Client: The target is an MPN domain-containing protein: MVVRDDLGRYSFRGKQTEQDILGVAEDILLRRLDRLGTMTSPTESAAFLRMRLAHLPHEEFHAVWLDNRHRVLTVESVARGTIDSATIHVREVVKSALRWNAAAVIFAHNHPSGDAEPSSADRAITRQLKEALTLVEVRVLDHIVVANGGTVSLAQRGWC

The starting design is a 94-residue minibinder: SEAEEREIERILAEIRELLAAVEAVLDAYERQRGGPSPGLRGMRAAVRESLRQAEEFARERGRTVAQARALENHIIMFLLEAVPPAKEESRRRQ

Backbone model:
């Protein structure tokens, strides 16, 4: 058993497993993430996603799940490959939103070509996801397209 | 500016403290069991890579507070991916 005292120090009672220790590591990480959530903004989200996505050699579609205070709950890879209705399964995205108990989401994907301009398919899937998530009271705040050297916000374009 | 550099250094110190805290838990377990634990290898690799990224950022010119905060969030999420169940299930949704 792992015990956390009032000073945040961890101690072990009896035998521990590797999973128990990884659970402690997870607790440390989640507590830090919770402290950071009050500092999350569109600008910080864009910078974070640019860092994660900009250098990938293929397209990936990610969801940043947020709570009611717009703190980051998790960042999830939703799809890999060409971004459209055939690769983004709206039902699965809705299930994830509910599993994480999200109140809001920011979507992001990259363009390996280096051109951040959103395609018509990008706009269509964003609209579709927004419609579905609205029904379950999850707000789509933005969809950010990331390319080397730049980002484009669909919300700023009025397309989200 | 001096205020921005001070904030960046504060964020870097917090990143290093986080990585040290995670590593200390792994070290304590392996010390008690009397040797390396293969099941913790993924987390140790993730901690090592995260430290490399933090030190690379520390040496960059033109870095910003927003980039430092983005790095901290990235490192937390990267390390969380080294912990099974919730992240494994999310990845499988692809």
């Amino acid at each position: 058993m792992v015990v956390r005292d009032d000073l945040g120090r961890y101690s072990f009672r009896g035998k521990q497993t590797e999973q128990d220790i990884l659970g402690v590591a997870e607790d440390i990480l989640l507590r830090r993430l919770d402290r950071l959530g009050t500092m999350t903004s569109p600008t910080e989200s864009a910078a974070f996603l640019r860092m994660r996505l900009a250098h990938l050699p293929h397209e990936e579609f990610h969801a940043v799940w947020l709570d009611n205070r717009h703190r980051v709950l998790t960042v999830e890879s939703v799809a890999r490959g060409t971004i459209d209705s055939a690769t983004i399964h709206v039902r699965e995205v809705v299930k994830s939103a509910l599993r994480w108990n999200a109140a809001a989401v920011i979507f992001a994907h990259n363009h390996p070509s280096g051109d951040a301009e959103p395609s018509s398919a990008d706009r269509a899937i964003t609209r579709q996801l927004k419609e579905a998530l609205t029904l379950v009271e999850v707000r789509v705040l933005d969809h950010i397209v990331v390319a080397n050297g730049g980002t484009v916000s669909l919300a700023q374009r009025g397309w989200c | 500016s001096e205020a921005e550099e001070r904030e960046i250094e504060r964020i870097l110190a917090e990143i290093r403290e986080l990585l040290a805290a995670v590593e200390a838990v792994l070290d304590a377990y392996e010390r008690q069991r009397g040797g390396p634990s293969p099941g913790l290898r993924g987390m140790r690799a993730a901690v090592r890579e995260s430290l490399r990224q933090a030190e690379e950022f520390a040496r960059e010119r033109g870095r910003t507070v927003a980039q430092a905060r983005a790095l901290e969030n990235h490192i937390i999420m990267f390390l969380l991916e080294a912990v099974p169940p919730a992240k494994e299930e999310s990845r499988r949704r692809q």

Where do they meet?

Consultant: The binder lies along a target helix running from Glu18 to Leu36. It also reaches target Phe48, Met51 and Arg52 on another helical stretch, and strand residues Phe12 and Thr74. All structures and outcomes here are computed, and none is measured.

Client: With that as the baseline, what about swapping the binder's Glu89 to Tyr?

Consultant: This loop residue has no steady target contact. The predicted effect is neutral. Tyr only grazes target Glu26, and binder Glu14 gains a salt bridge with target Arg35, to no evident benefit.

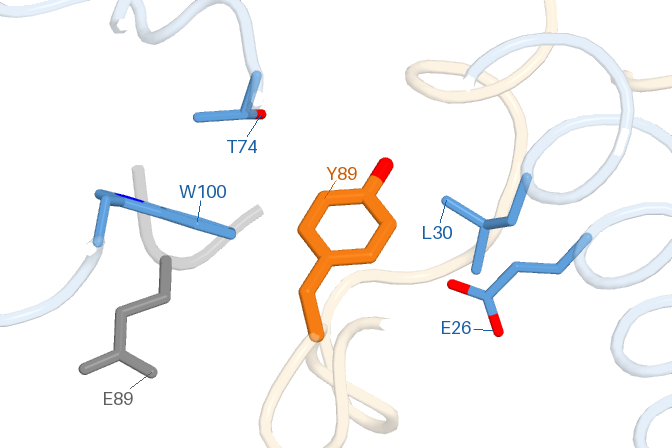
Glu89 to Tyr near target Glu26, Leu30, Thr74 and Trp100, the old binder laid onto the new pose, with the old side chain gray, the new orange and target residues blue. Dashes in these pictures mark polar contacts in a single prediction; the text counts only contacts that most of the models share.

Client: And Ile76 to Phe?

Consultant: Ile76, on the binder's third helix, packs against target Leu29, Arg32, Leu33 and Leu36. The design underperforms in silico. No reliable pose emerges, so I can only infer that a rigid ring fits this leucine-rich patch poorly.

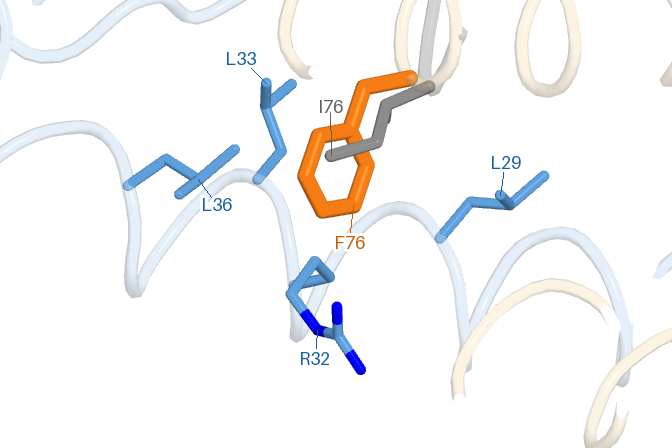
Ile76 to Phe, laid onto the earlier pose, with target Leu29, Arg32, Leu33 and Leu36.

Client: Val83 to Phe?

Consultant: Val83 sits in a loop against target Glu26. The predicted effect is negative. The pose is again uncertain; perhaps the ring lacks room so near the target helix.

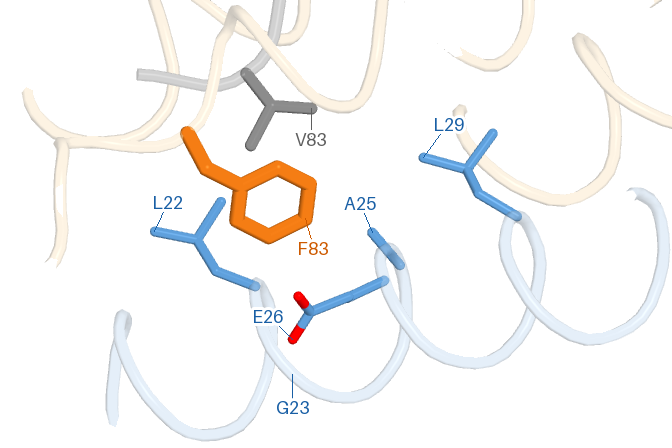
Val83 to Phe, with target Leu22, Ala25, Glu26 and Leu29.

Client: What does Glu14 to Asp do?

Consultant: Glu14, on the first helix, has a backbone hydrogen bond with target Arg32. The design matches the baseline in silico. Asp keeps both the bond and the charge, which probably makes the shorter side chain tolerable.

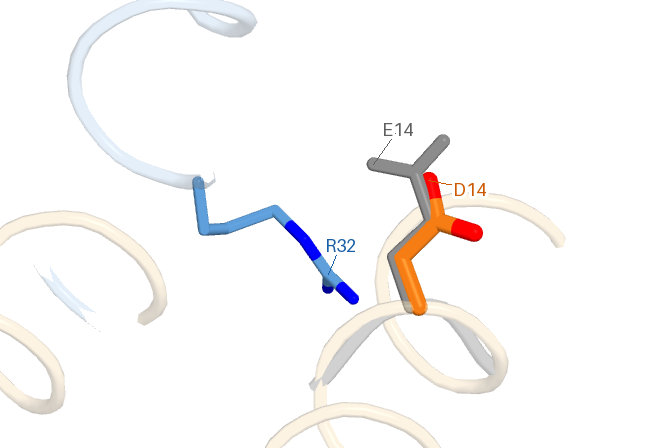
Glu14 to Asp, with target Arg32.

Client: Glu89 to Ser?

Consultant: Glu89 has no lasting partner on the target, and the prediction is essentially unchanged. Ser finds none either, though some third-helix packing against target Ala47, Phe48 and Met51 drops away. With Tyr also neutral, this position seems permissive.

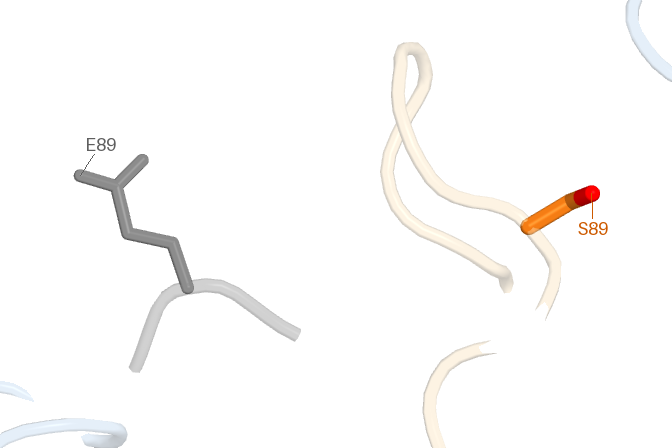
Glu89 to Ser, the old binder laid onto the new pose, with no target residue near enough to draw.

Client: How about Gln67 to Glu?

Consultant: Gln67, on the third helix, just brushes target Met51. This design outperforms in silico and becomes the baseline. Glu lightly touches target Ala47, Arg50 and Met51. Its negative charge may complement Arg50, although no salt bridge appears.

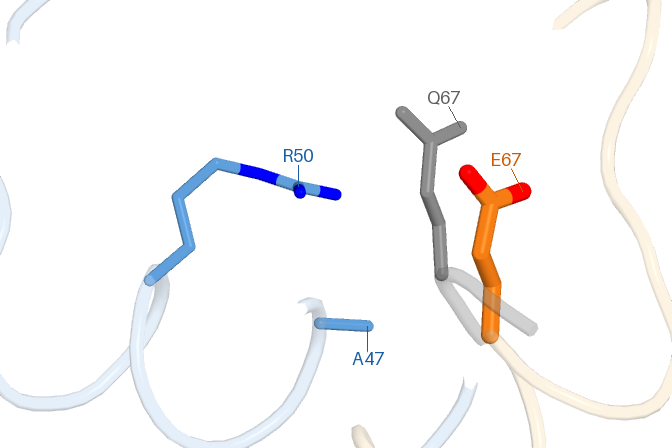
Gln67 to Glu, with target Ala47 and Arg50.

Client: Arg93 to Asn?

Consultant: Arg93, in the binder's tail, makes no consistent target contact. The swap has a negative predicted effect. Asn makes none either. Binder Glu14 loses a salt bridge with target Arg32, but that distant change offers no clear explanation.

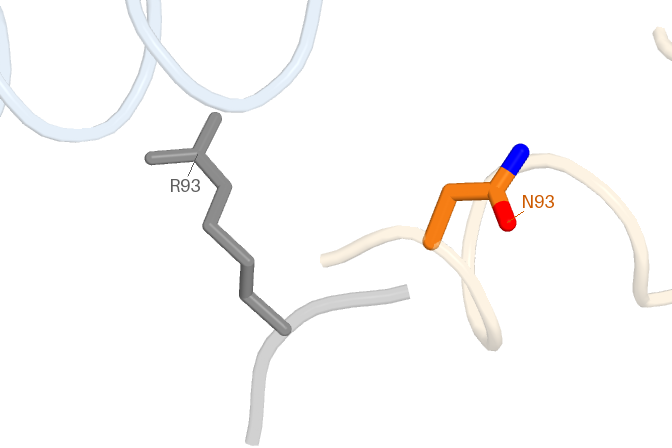
Arg93 to Asn, the old binder laid onto the new pose, with no target residue near enough to draw.

Client: Ala24 to Ser?

Consultant: Ala24, on the first helix, rests against target Tyr10. In silico, the design underperforms. Ser only skims target Arg9 and Tyr10, while binder Glu14, Ala66 and Ala70 lose contacts. A polar hydroxyl probably suits that aromatic surface less than a plain methyl group.

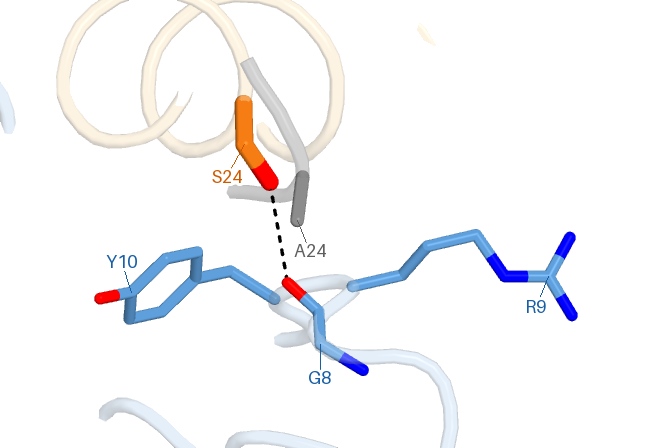
Ala24 to Ser, with target Gly8, Arg9 and Tyr10.

Client: What about Leu26 to Ile, Ala28 to Arg and Leu71 to Asn together?

Consultant: On the first helix, Leu26 grazes target Ile21, and Ala28 packs against target Tyr10 and Phe12. On the third, Leu71 leans on target Met51. Their combined predicted effect is negative. Ile26 still grazes Ile21, Arg28 keeps only Phe12, Asn71 hardly reaches Met51, and the salt bridge from binder Glu14 to target Arg32 goes. Weaker hydrophobic packing is a plausible cause, but no single swap can be blamed.

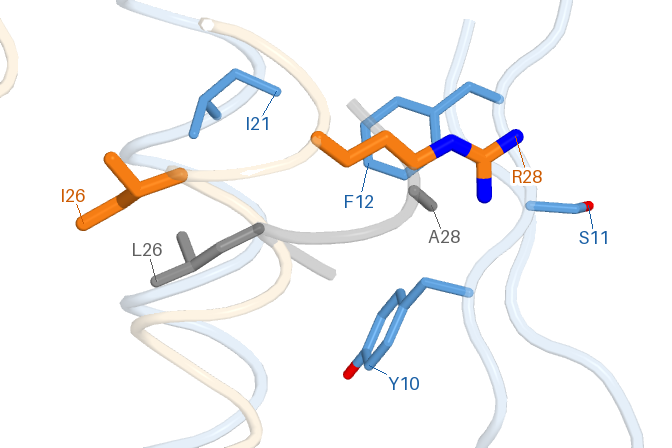
Ala28 to Arg and Leu26 to Ile, with target Tyr10, Ser11, Phe12 and Ile21.

Client: Ser37 to Tyr?

Consultant: This loop serine touches and hydrogen-bonds to target Glu18. The design holds level in silico. Tyr preserves both interactions, and binder Ala70 gains target Glu44, but binder Gly39 and Leu40 lose contacts around Glu18. The changes may cancel.

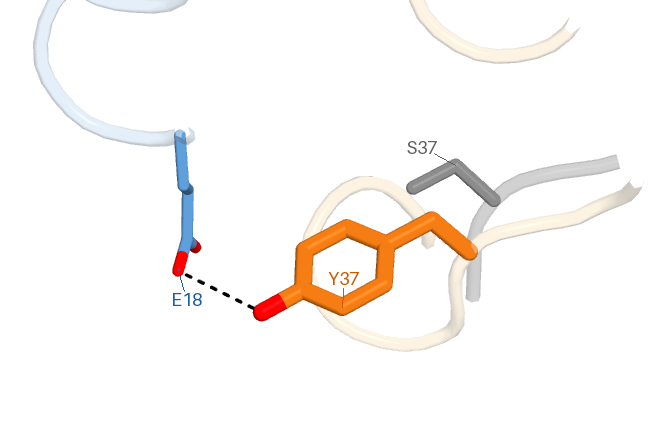
Ser37 to Tyr, with target Glu18.

Client: Leu18 to Phe?

Consultant: Binder Leu18, on the first helix, packs against target Leu29 and Arg32. This design underperforms the baseline in silico. Phe keeps those partners. Binder Glu14 loses its backbone bond to Arg32, while binder Glu17 gains a salt bridge there and binder Val22 meets target Ile28. The ring may shift the helix unfavorably.

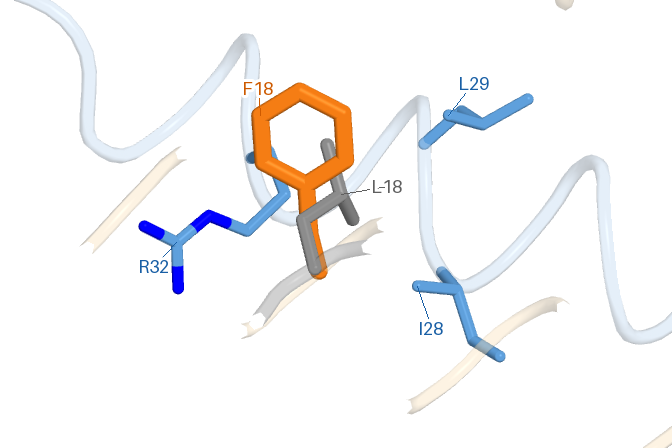
Leu18 to Phe, with target Ile28, Leu29 and Arg32.

Client: And combining Leu40 to Phe, Glu72 to Ile and Arg93 to Phe?

Consultant: Leu40, on the second helix, covers target Glu18, Ile21 and Leu22. Glu72, on the third, touches target Leu36 and forms a salt bridge with target Arg32. Arg93 has no steady partner. The net predicted effect is neutral. Phe40 keeps the same neighbors, Ile72 retains only Leu36, and Phe93 brushes target Arg99. Binder Tyr29 gains a hydrogen bond and Ser37 loses one. Opposing effects could be hidden here.

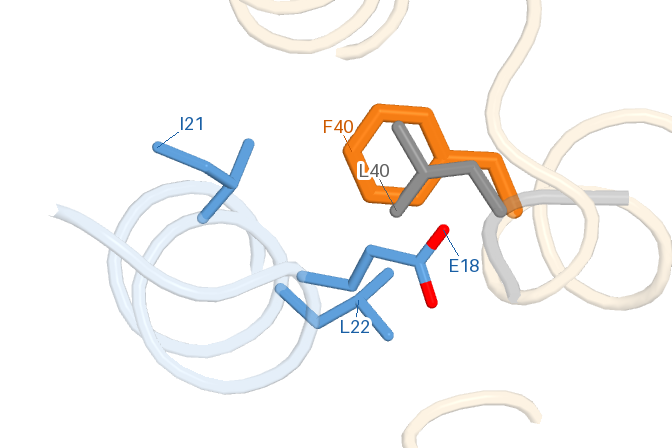
Leu40 to Phe, with target Glu18, Ile21 and Leu22.

Client: Tyr29 to Asn?

Consultant: Tyr29, on the first helix, spreads across target Phe12, Gln16, Thr17, Glu18 and Ile21. The design performs about as well in silico. Asn keeps only Ile21, suggesting that the ring's broad contact contributes little to predicted binding.

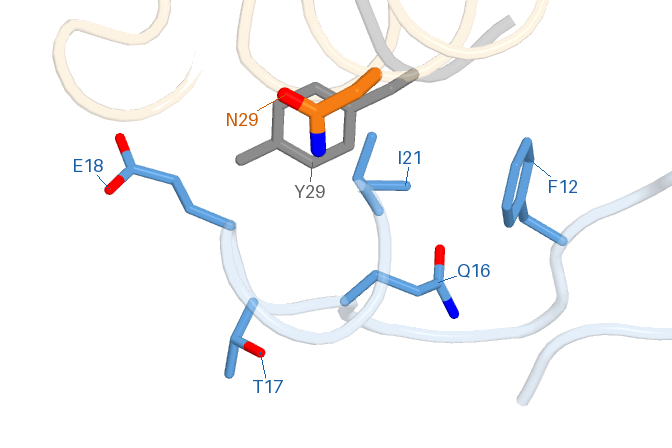
Tyr29 to Asn, with target Phe12, Gln16, Thr17, Glu18 and Ile21.

Client: Asn73 to Phe?

Consultant: Asn73, on the third helix, lies against target Leu36 and Phe48. The predicted effect is strongly positive, making this the new baseline. Phe keeps both and adds target Leu33, Thr38, Met39 and Val72. It likely fills a hydrophobic pocket that the small, polar Asn leaves partly empty. Binder Arg69 also gains a hydrogen bond to the backbone of target Thr38 and a salt bridge with target Glu44, while binder Ile76 loses Leu36.

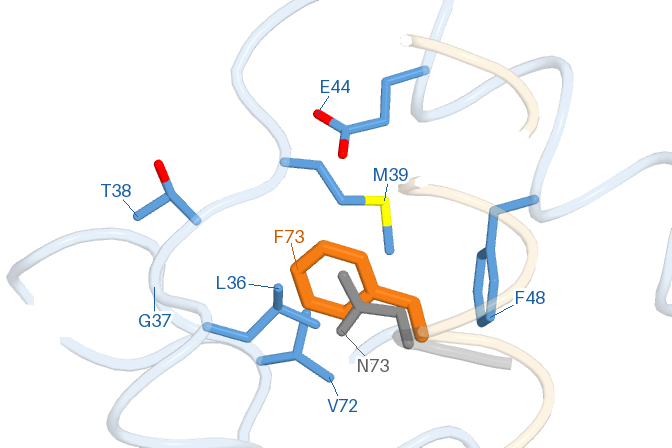
Asn73 to Phe, with target Leu36, Thr38, Met39, Phe48 and Val72.

Client: What does Glu14 to Asp do on this baseline?

Consultant: Here Glu14 has salt bridges with target Arg32 and Arg35, besides its backbone bond to Arg32. The prediction barely moves. Asp keeps only the backbone bond, so those bridges appear dispensable.

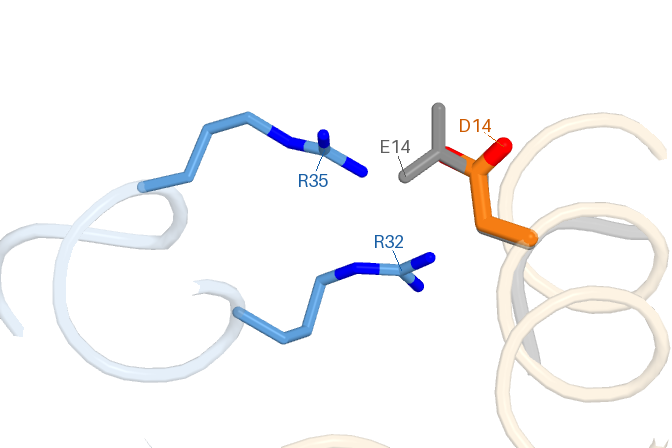
Glu14 to Asp, with target Arg32 and Arg35.

Client: Arg61 to Pro, His74 to Tyr and Met77 to Phe, all at once?

Consultant: Arg61 is in a loop without steady target contact. On the third helix, His74 meets target Phe48 and Met51, and Met77 meets target Leu33, Phe48, Thr74 and Val75. The design outperforms in silico, so all three swaps join the baseline. Pro61 stays clear of the target, Tyr74 adds target Arg52, Phe77 adds target Val72, and binder Ile76 regains target Leu36. Fuller aromatic packing around Phe48 may be responsible, though the swaps' contributions cannot be separated.

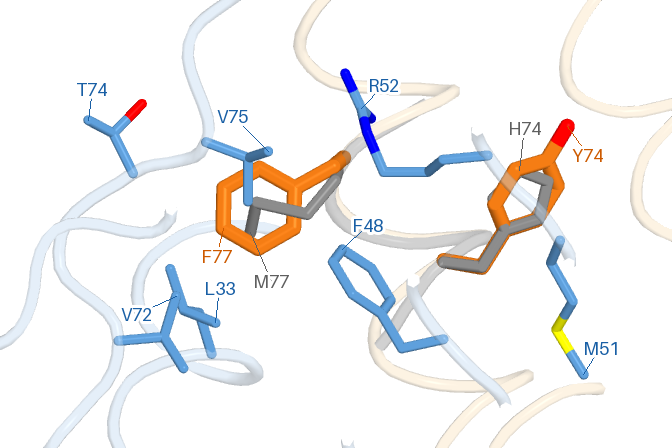
Met77 to Phe and His74 to Tyr, with target Leu33, Phe48, Met51, Arg52, Val72, Thr74 and Val75.

Client: Ile76 to Trp?

Consultant: Ile76 nestles among target Leu29, Arg32, Leu33 and Leu36. The swap's predicted effect is negative. Trp keeps the leucines and hydrogen-bonds to the backbone of Leu29, but loses Arg32. Binder Glu72 loses its salt bridge, and Ala66 and Arg69 also give up contacts. Since Phe underperforms here too, the spot probably has little room for aromatic rings.

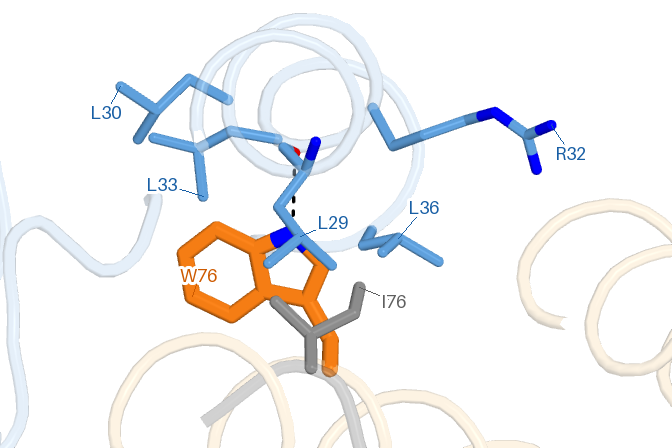
Ile76 to Trp, with target Leu29, Leu30, Arg32, Leu33 and Leu36.

Client: Ala86 to Ile?

Consultant: Ala86, in a loop, scarcely reaches target Gln19. The design is on par with the baseline in silico. Ile does pack against Gln19, but covering a polar residue at the edge apparently adds little.

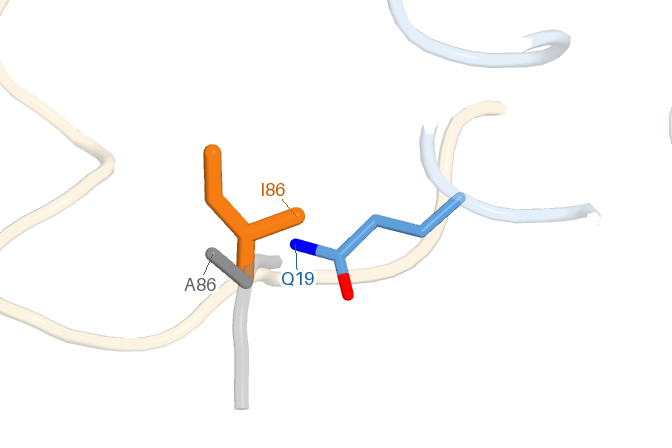
Ala86 to Ile, with target Gln19.

Client: Which design is best overall?

Consultant: The one carrying Arg61 to Pro, Gln67 to Glu, Asn73 to Phe, His74 to Tyr and Met77 to Phe. It far outperforms the start in silico, with a confidently predicted interface.

Its sequence is: SEAEEREIERILAEIRELLAAVEAVLDAYERQRGGPSPGLRGMRAAVRESLRQAEEFAREPGRTVAEARALEFYIIFFLLEAVPPAKEESRRRQ

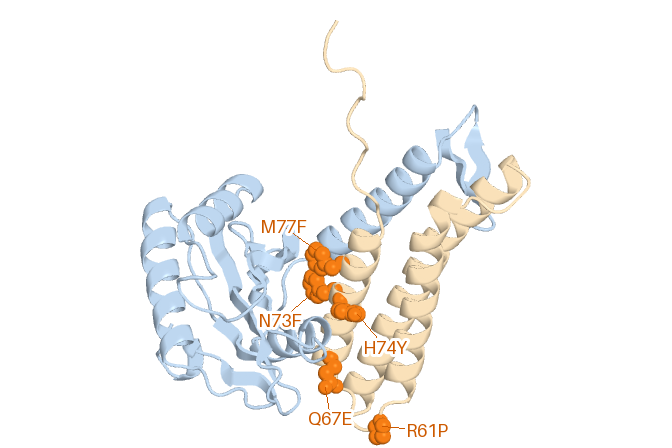
The whole final complex, with the target pale blue, the binder pale orange and side chains that differ from the start as orange spheres.

Client: So what does this target want from a binder?

Consultant: The predictions favor an interface centered on the binder's third helix. The clearest preference is Phe73, in the hydrophobic pocket lined by target Leu33, Leu36, Met39, Phe48 and Val72. Beside it, Tyr74 and Phe77 are favored as part of a set with Pro61. An acidic residue at binder position 67 suits the edge near target Arg50.

Along the target helix bearing Leu29, the predictions favor aliphatic side chains: binder Leu18, Ile76 and Val83, where every aromatic replacement underperforms. They also favor Ala24 over Ser against target Tyr10 and, less certainly, keeping binder Ala28 and Leu71 nonpolar. Binder positions 14, 29, 37, 86 and 89 tolerate the swaps tried, while Asn at 93 is disfavored for unclear reasons. Overall, the predictions favor rings in the pocket around target Phe48 and advise against them around target Glu26 and Leu29.